# Side-chain recognition between an antibody Fv and an avian PH domain protein

The target was a PH domain-containing protein from birds (Neognathae), and the sequence used may represent just one domain. Its binding site combined strands bearing leucine, tyrosine and lysine side chains with neighbouring loops, one of them rich in proline.

Target sequence: MEKKTILEELLLKKSQQKKKISPINYKKRLFVLTKANLSYYEYDKGKKGSKRGSIEIEKIRCVETVNLEESTPPARQYPFQIVYKGGLLYVYATSEESRERWLAALHKGNTIPLCTKIFK

Starting Fv: VH: QITLKESGPTLVKPTQTLTLTCTFSGFSLNKFGLQVSWIRQPPGKALEWLASINHKGRTSNNPSLKSRLTVTKDTSKNQVVLTMTNMDPVDTATYYCARLVQLEFFSYGMDVWGQGTLVTVSS VL: DIQMTQSPSSLSTSVGDRVTITCRASQGIIDNLAWYQQKPGKAPKLLIYAADSLQSGVASRFSGSGSGTDFTFTISSLQPEDVATYFCQQSNDYPFTFGQGTKLEIK

Modelled complex:
């Protein structure tokens, strides 16, 4: 039950910049959500590759959508972020419907709160 | 079969406003993942992207042309309209409309183009 | 704006030869690069998308490779009907930008 896949989709992941002047890198990753973990893998031509990261659901603090600036190109028009102890995953869904599925799965399915200013 | 066709005037005087219509068939601009783009090509020169409009009517314009461009759509007629103000002889080009699609996750391309229409801006 | 620089600007070679055209982006574009073929008086035709994926209905002698900033387009064995101008286009950021083109001719 805890190992059952709740949602498995490609997301575009924003990589952390190594230097302030370095270009922002984006990577296609297969994200896999279970009741216990959110994991992401290399993905190439329909093949799931090596695991690149895993976050225990219990360590996820909140999830939220991110406001979109005008002139954002099509591939990056559906951002959301996942805040956890030790960091942040900033990702893009392929569509509004895909983003809504991820937020619903994380928020309702795994009881992760929405990020709000209530806790300032 | 997917087709797009540009229509409008072929001769415009300097300072006038150009209005071009892209009429398409074989798809509908009412679903995510599809957009229509306008591109131009001056004779013997590189292609230049002008603007795109998505299924919700949100537009993105080339900043080098800023407020000169307006793009609208009429989903019921399968049409997209480009309006370009204050035309100048340097705007003489073949104007294309093309379908912009997500061909692979997070990767876009212009998979079908209209035949283009030459617009000459001259006194 | 991301500048796309193609090399060479023109190329004249023989039927059956391998043709290589390069495209360099002024900053990283991942794999968001397409290659188009344009014959005189005709609309562009999409050949390659996502840097290395062949568009449906395009001959297998056409291929692409690269990621980041450096990209290559190859015709494995040039055919007479391949006489055209070829150009790359990035879709990573607005404005979308095109290379200046490479005119390919047969000796």
């Amino acid at each position: 039950m805890e190992k059952k896949t709740i949602l498995e989709e490609l997301l575009l992941k924003k990589s952390q910049q190594k230097k302030k002047i370095s270009p922002i890198n984006y990577k296609k990753r297969l994200f896999v959500l279970t009741k216990a973990n959110l994991s992401y893998y290399e993905y190439d031509k329909g093949k799931k590759g090596s695991k690149r990261g895993s976050i225990e659901i219990e360590k996820i603090r909140c999830v939220e959508t991110v406001n979109l600036e005008e002139s954002t190109p099509p591939a990056r028009q559906y951002p959301f972020q996942i805040v956890y102890k030790g960091g942040l995953l900033y990702v893009y869904a392929t569509s509004e419907e895909s983003r809504e599925r991820w937020l619903a799965a994380l928020h309702k399915g795994n009881t992760i709160p929405l990020c709000t200013k209530i806790f300032k | 079969q997917i087709t797009l066709k540009e229509s409008g005037p072929t001769l415009v005087k300097p300072t006038q406003t150009l209005t071009l219509t892209c009429t398409f068939s074989g798809f509908s601009l009412n679903k995510f993942g599809l957009q229509v783009s306008w591109i131009r090509q001056p004779p013997g020169k590189a292609l230049e992207w002008l603007a795109s409009i998505n299924h919700k009517g949100r537009t993105s314009n080339n900043p080098s042309l800023k407020s000169r461009l307006t793009v609208t759509k009429d989903t019921s007629k399968n049409q997209v309209v480009l309006t370009m103000t204050n035309m100048d002889p340097v705007d003489t080009a073949t104007y294309y409309c093309a379908r912009l699609v997500q061909l692979e996750f997070f990767s876009y391309g212009m998979d079908v183009w209209g035949q283009g229409t030459l617009v000459t801006v001259s006194s | 704006d991301i500048q796309m620089t193609q090399s060479p600007s023109s190329l004249s070679t023989s039927v059956g030869d391998r043709v290589t055209i390069t495209c360099r982006a002024s900053q990283g574009i991942i794999d968001n690069l397409a290659w188009y073929q344009q014959k005189p008086g005709k609309a562009p035709k999409l050949l390659i998308y996502a840097a290395d994926s062949l568009q449906s209905g395009v001959a297998s002698r056409f291929s692409g490779s690269g990621s980041g900033t450096d990209f290559t387009f190859t015709i494995s064995s040039l055919q007479p009907e391949d006489v055209a101008t070829y150009f790359c286009q990035q879709s990573n950021d607005y404005p979308f930008t095109f290379g200046q083109g490479t005119k390919l001719e047969i000796k």

All structures and binding outcomes described here came from computation, not experiment. Residues are numbered sequentially along each chain, and those marked heavy or light belong to the antibody.

In the starting model, heavy Phe106 of CDR-H3 lay against target residues including Leu10, Leu11, Leu12 and Tyr92. Heavy Tyr108, light Tyr94 and light Phe96 gathered around target Pro74, while light Asp31, Asp52 and Asp93 paired with target Lys28, Lys45 and Arg76, respectively. Each design was built on, and compared with, the best one so far, called the template.

## 1. Light Asp31→Glu + light Phe96→Ile

This pair was predicted to weaken binding greatly. In the template, light Asp31 (CDR-L1) formed a salt bridge with target Lys28, and light Phe96 (CDR-L3) rested against target Pro74. A longer acid or a missing ring might have spoiled the fit, but the complex could not be modelled reliably, and neither substitution could be singled out.

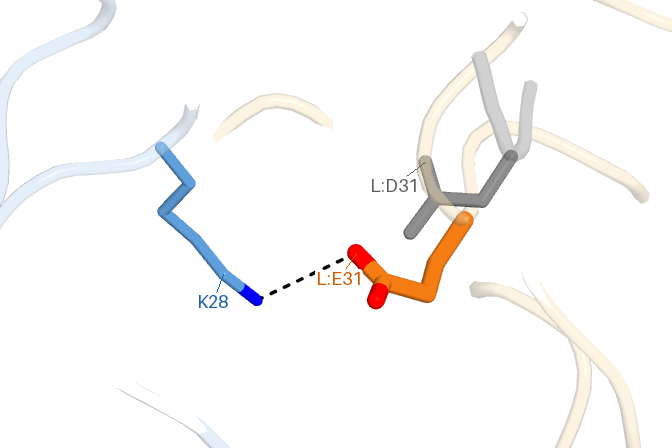
Light Asp31→Glu beside target Lys28, with the old side chain gray, the new one orange and the target blue. The close-ups each come from a single predicted structure, whose polar contacts are dashed; the text follows the consensus of the predictions, so the two can differ.

## 2. Heavy Lys56→Arg + heavy Tyr108→Val

The design ranked far worse, leaving the starting Fv as the template. Heavy Lys56 (CDR-H2) had paired with target Glu96, and heavy Tyr108 (CDR-H3) had covered target Pro74 and Ala75. Arginine preserved the charge, whereas valine removed a broad aromatic surface. With no dependable binding geometry, however, the cause remained unresolved.

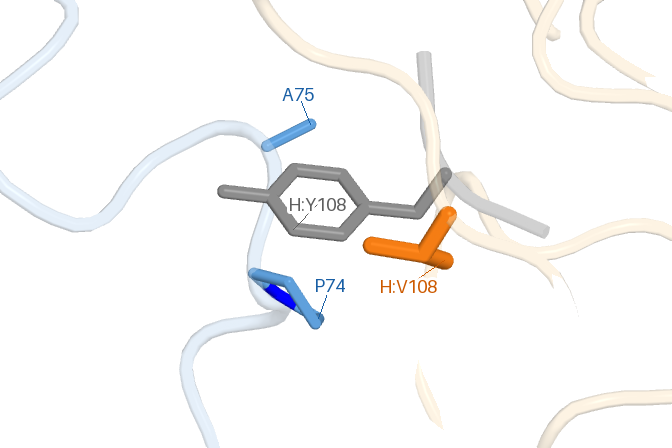
Heavy Tyr108→Val with target Pro74 and Ala75.

## 3. Heavy Gln35→Tyr

This CDR-H1 substitution was expected to enhance affinity and was carried forward. Glutamine had only grazed target Pro74, whereas tyrosine packed against it. Aromatic faces associate well with proline rings, which plausibly explained the gain.

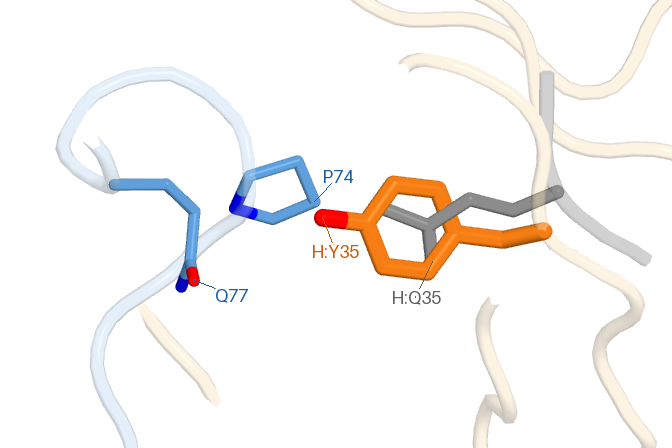
Heavy Gln35→Tyr near target Pro74 and Gln77.

## 4. Light Asp93→Met

The change was predicted to be neutral and was not kept. This CDR-L3 position traded a salt bridge with target Arg76 for packing against target Ser71. Light Asn92 gained a hydrogen bond to target Arg76, and light Tyr94 a backbone hydrogen bond with target Ser71, but the salt bridges of light Asp31 and Asp52 disappeared. Gains and losses apparently cancelled.

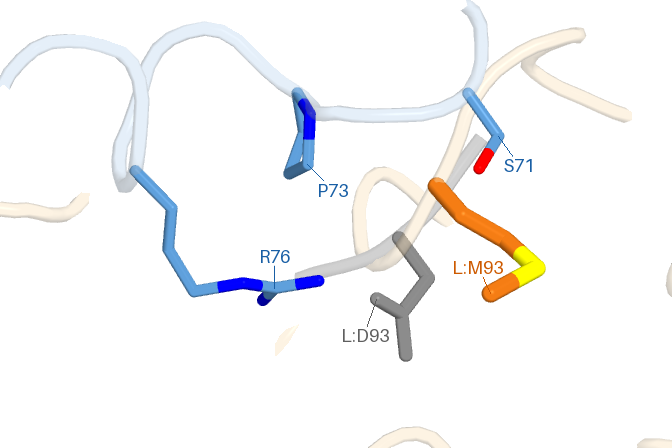
Light Asp93→Met with target Ser71, Pro73 and Arg76.

## 5. Light Phe96→Leu

Leucine was expected to hurt binding, so phenylalanine stayed. The ring had reached target Pro74, but leucine made no consistent contact with the target. Hydrophobicity alone seemed insufficient without the reach and flat face of the ring.

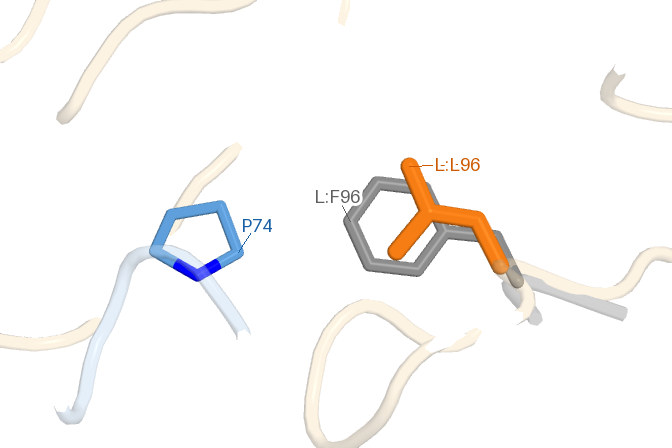
Light Phe96→Leu and target Pro74.

## 6. Light Asp52→Glu

This design ranked level with the template, which was retained. Aspartate in CDR-L2 had formed a salt bridge with target Lys45, while the longer glutamate scarcely met that residue. The ion pair may have contributed little, or a nearby negative charge may have sufficed.

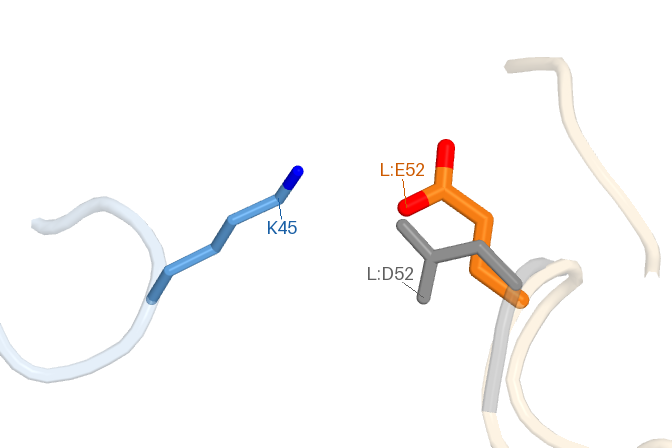
Light Asp52→Glu and target Lys45.

## 7. Light Asn32→Phe

Phenylalanine was predicted to strengthen binding, and this design became the template. Asparagine in CDR-L1 had made no lasting target contact, but the ring lay against target Lys28 and Ala75, probably filling unused space between strand and loop. Three further contacts appeared and may have helped: heavy Phe32 with target Tyr78, light Ile30 with target Lys28, and a salt bridge from light Asp31 to target Lys45.

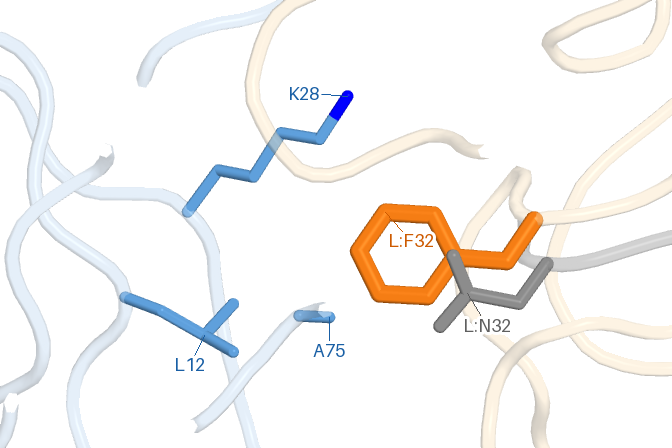
Light Asn32→Phe among target Leu12, Lys28 and Ala75.

## 8. Heavy Phe32→Ser + heavy Phe105→Asp

Together these substitutions were predicted to be beneficial, and both entered the template. Heavy Phe32 (CDR-H1) had packed against target Tyr78, which serine merely brushed. Heavy Phe105 (CDR-H3) had contacted target Leu10 and Thr94, and aspartate kept only Leu10. Target Lys45 also lost its salt bridge with light Asp31 and a backbone hydrogen bond with light Ala50. These diminished contacts did not explain the improvement, and neither substitution was tested alone.

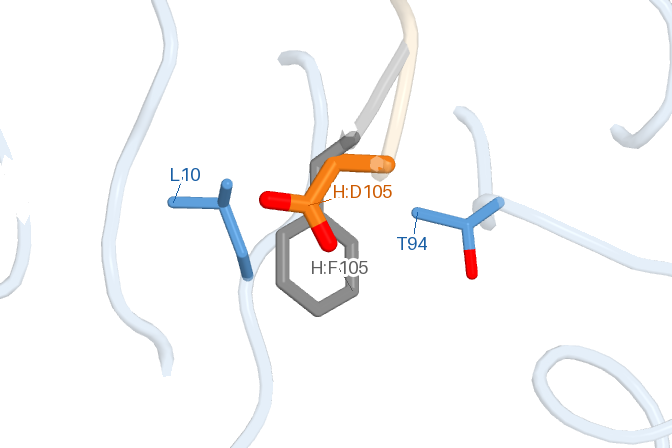
Heavy Phe105→Asp with target Leu10 and Thr94.

## 9. Light Ile30→Tyr

Expected to reduce affinity, this CDR-L1 substitution was set aside. Isoleucine had touched target Tyr26 and Lys28, whereas tyrosine met Lys27 and Lys28. Packing was also lost between light Phe32 and target Lys28, and between light Asp52 and target Lys45. The larger side chain may have unsettled its neighbours.

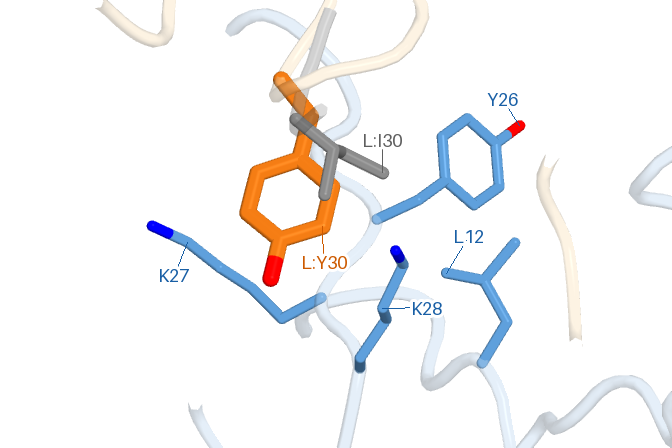
Light Ile30→Tyr with target Leu12, Tyr26, Lys27 and Lys28.

## 10. Heavy Ser32→Asn

Predicted binding was essentially unchanged, and serine remained. Asparagine restored packing against target Tyr78, and light Asp31 regained its salt bridge with target Lys45. Neither contact appeared to count for much.

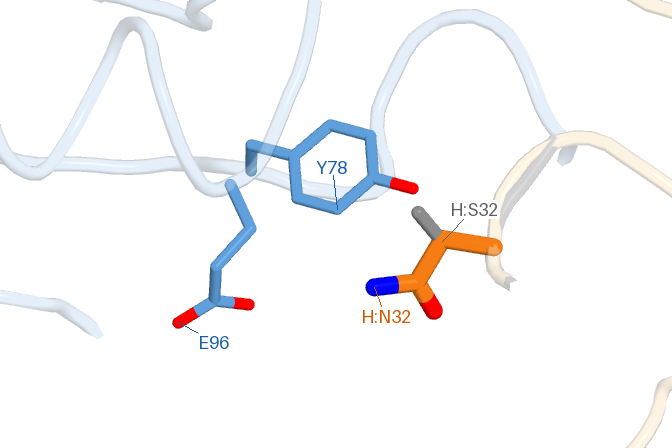
Heavy Ser32→Asn near target Tyr78 and Glu96.

## 11. Heavy Ser32→Tyr

Tyrosine was likewise predicted to be neutral and was not adopted. It contacted both target Tyr78 and Glu96, where serine had hardly reached the former. Similar rankings for three side chains of different sizes suggested a tolerant position.

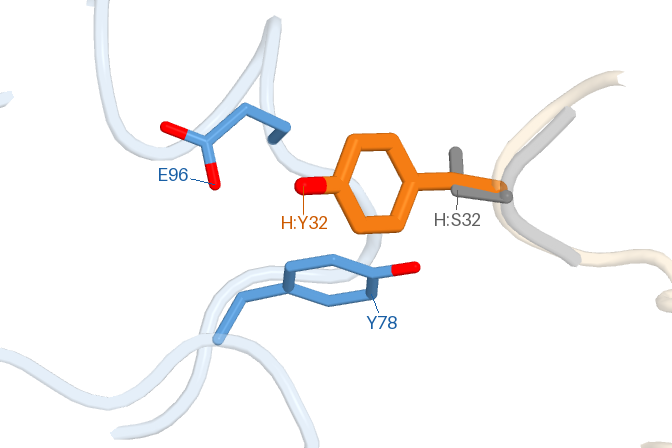
Heavy Ser32→Tyr near target Tyr78 and Glu96.

## 12. Light Phe32→Trp

The design ranked worse, and the template kept phenylalanine. That ring lay against target Leu12, Lys28 and Ala75. Tryptophan held Leu12 and Ala75 but lost Lys28, as did light Ile30. The indole was perhaps too bulky to preserve the packing around the lysine.

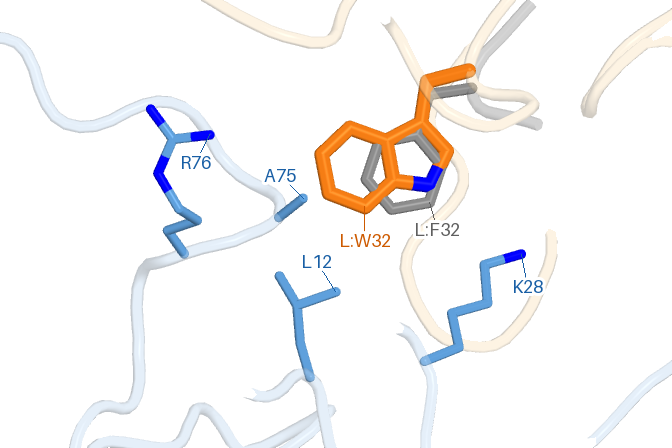
Light Phe32→Trp among target Leu12, Lys28, Ala75 and Arg76.

## 13. Heavy Tyr35→Arg

Arginine was predicted to be deleterious, so tyrosine was retained. Both packed against target Pro74, and contact alone did not distinguish them. Since glutamine had also ranked below tyrosine, the proline probably suited an aromatic face better than a flexible polar or charged chain.

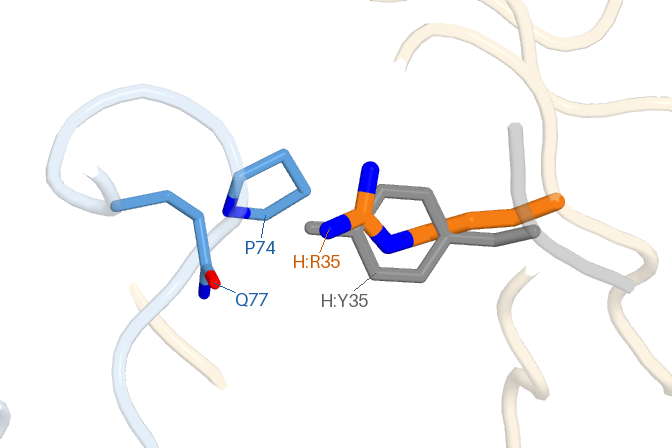
Heavy Tyr35→Arg near target Pro74 and Gln77.

## 14. Heavy Asp105→Lys + light Tyr94→Pro

This combination was expected to reduce affinity sharply and was discarded. Heavy Lys105 kept the contact with target Leu10, added Thr94 and formed a salt bridge with Glu9. In CDR-L3, light Tyr94 had spanned target Ser71 through Pro74, but proline met only Ser71 and Pro73. Elsewhere, heavy Arg58 gained a hydrogen bond to the target Glu69 backbone, light Phe96 reached target Pro73, and light Asp52 stopped packing against target Lys45. Poorer coverage of the loop, the charge reversal or both could have been responsible.

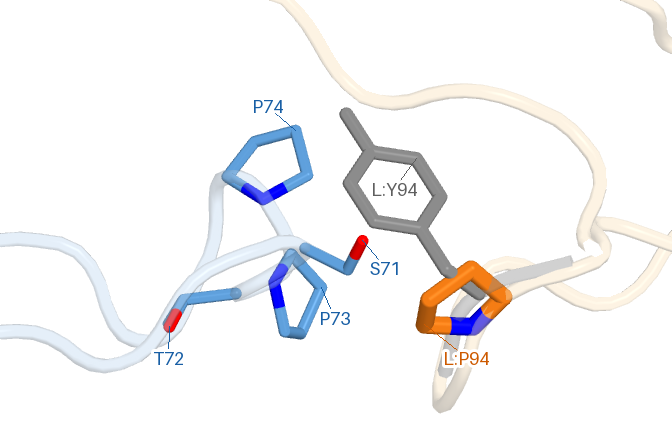
Light Tyr94→Pro along target Ser71, Thr72, Pro73 and Pro74.

## The final design and the target's preferences

Design 8 was the best overall and ranked far better than the starting Fv. It carried heavy Phe32→Ser + heavy Gln35→Tyr + heavy Phe105→Asp + light Asn32→Phe, and its interface was predicted with confidence.

Final Fv: VH: QITLKESGPTLVKPTQTLTLTCTFSGFSLNKSGLYVSWIRQPPGKALEWLASINHKGRTSNNPSLKSRLTVTKDTSKNQVVLTMTNMDPVDTATYYCARLVQLEDFSYGMDVWGQGTLVTVSS VL: DIQMTQSPSSLSTSVGDRVTITCRASQGIIDFLAWYQQKPGKAPKLLIYAADSLQSGVASRFSGSGSGTDFTFTISSLQPEDVATYFCQQSNDYPFTFGQGTKLEIK

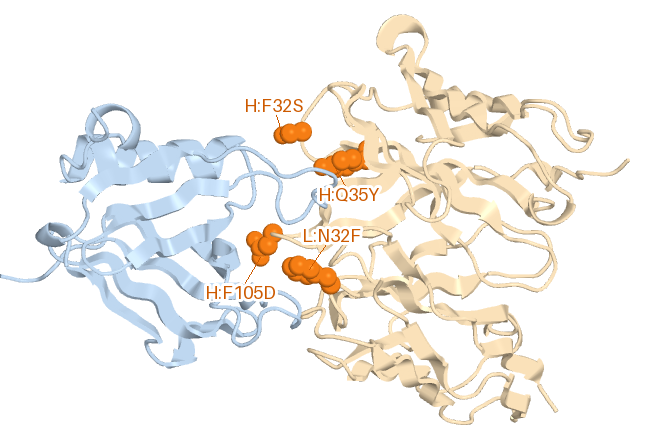
The final complex, with the target pale blue, the antibody pale orange and side chains that differ from the start as orange spheres.

The predictions favored aromatic rings around target Pro74, supplied by heavy Tyr35, heavy Tyr108, light Tyr94 and light Phe96. Single substitutions supported this at heavy 35 and light 96, while the other two were changed only in pairs. On the strands, heavy Phe106 made broad hydrophobic contact, although it was never varied. Around target Lys28, the preferred arrangement was light Ile30 and Phe32 for packing, alongside the salt bridge from light Asp31.

Heavy 32, light 52 and light 93 tolerated the single substitutions tried, and aspartate at heavy 105 was favored in combination with serine at heavy 32. The predictions argued against removing rings from around target Pro74, and against enlarging light 30 to tyrosine or light 32 to tryptophan.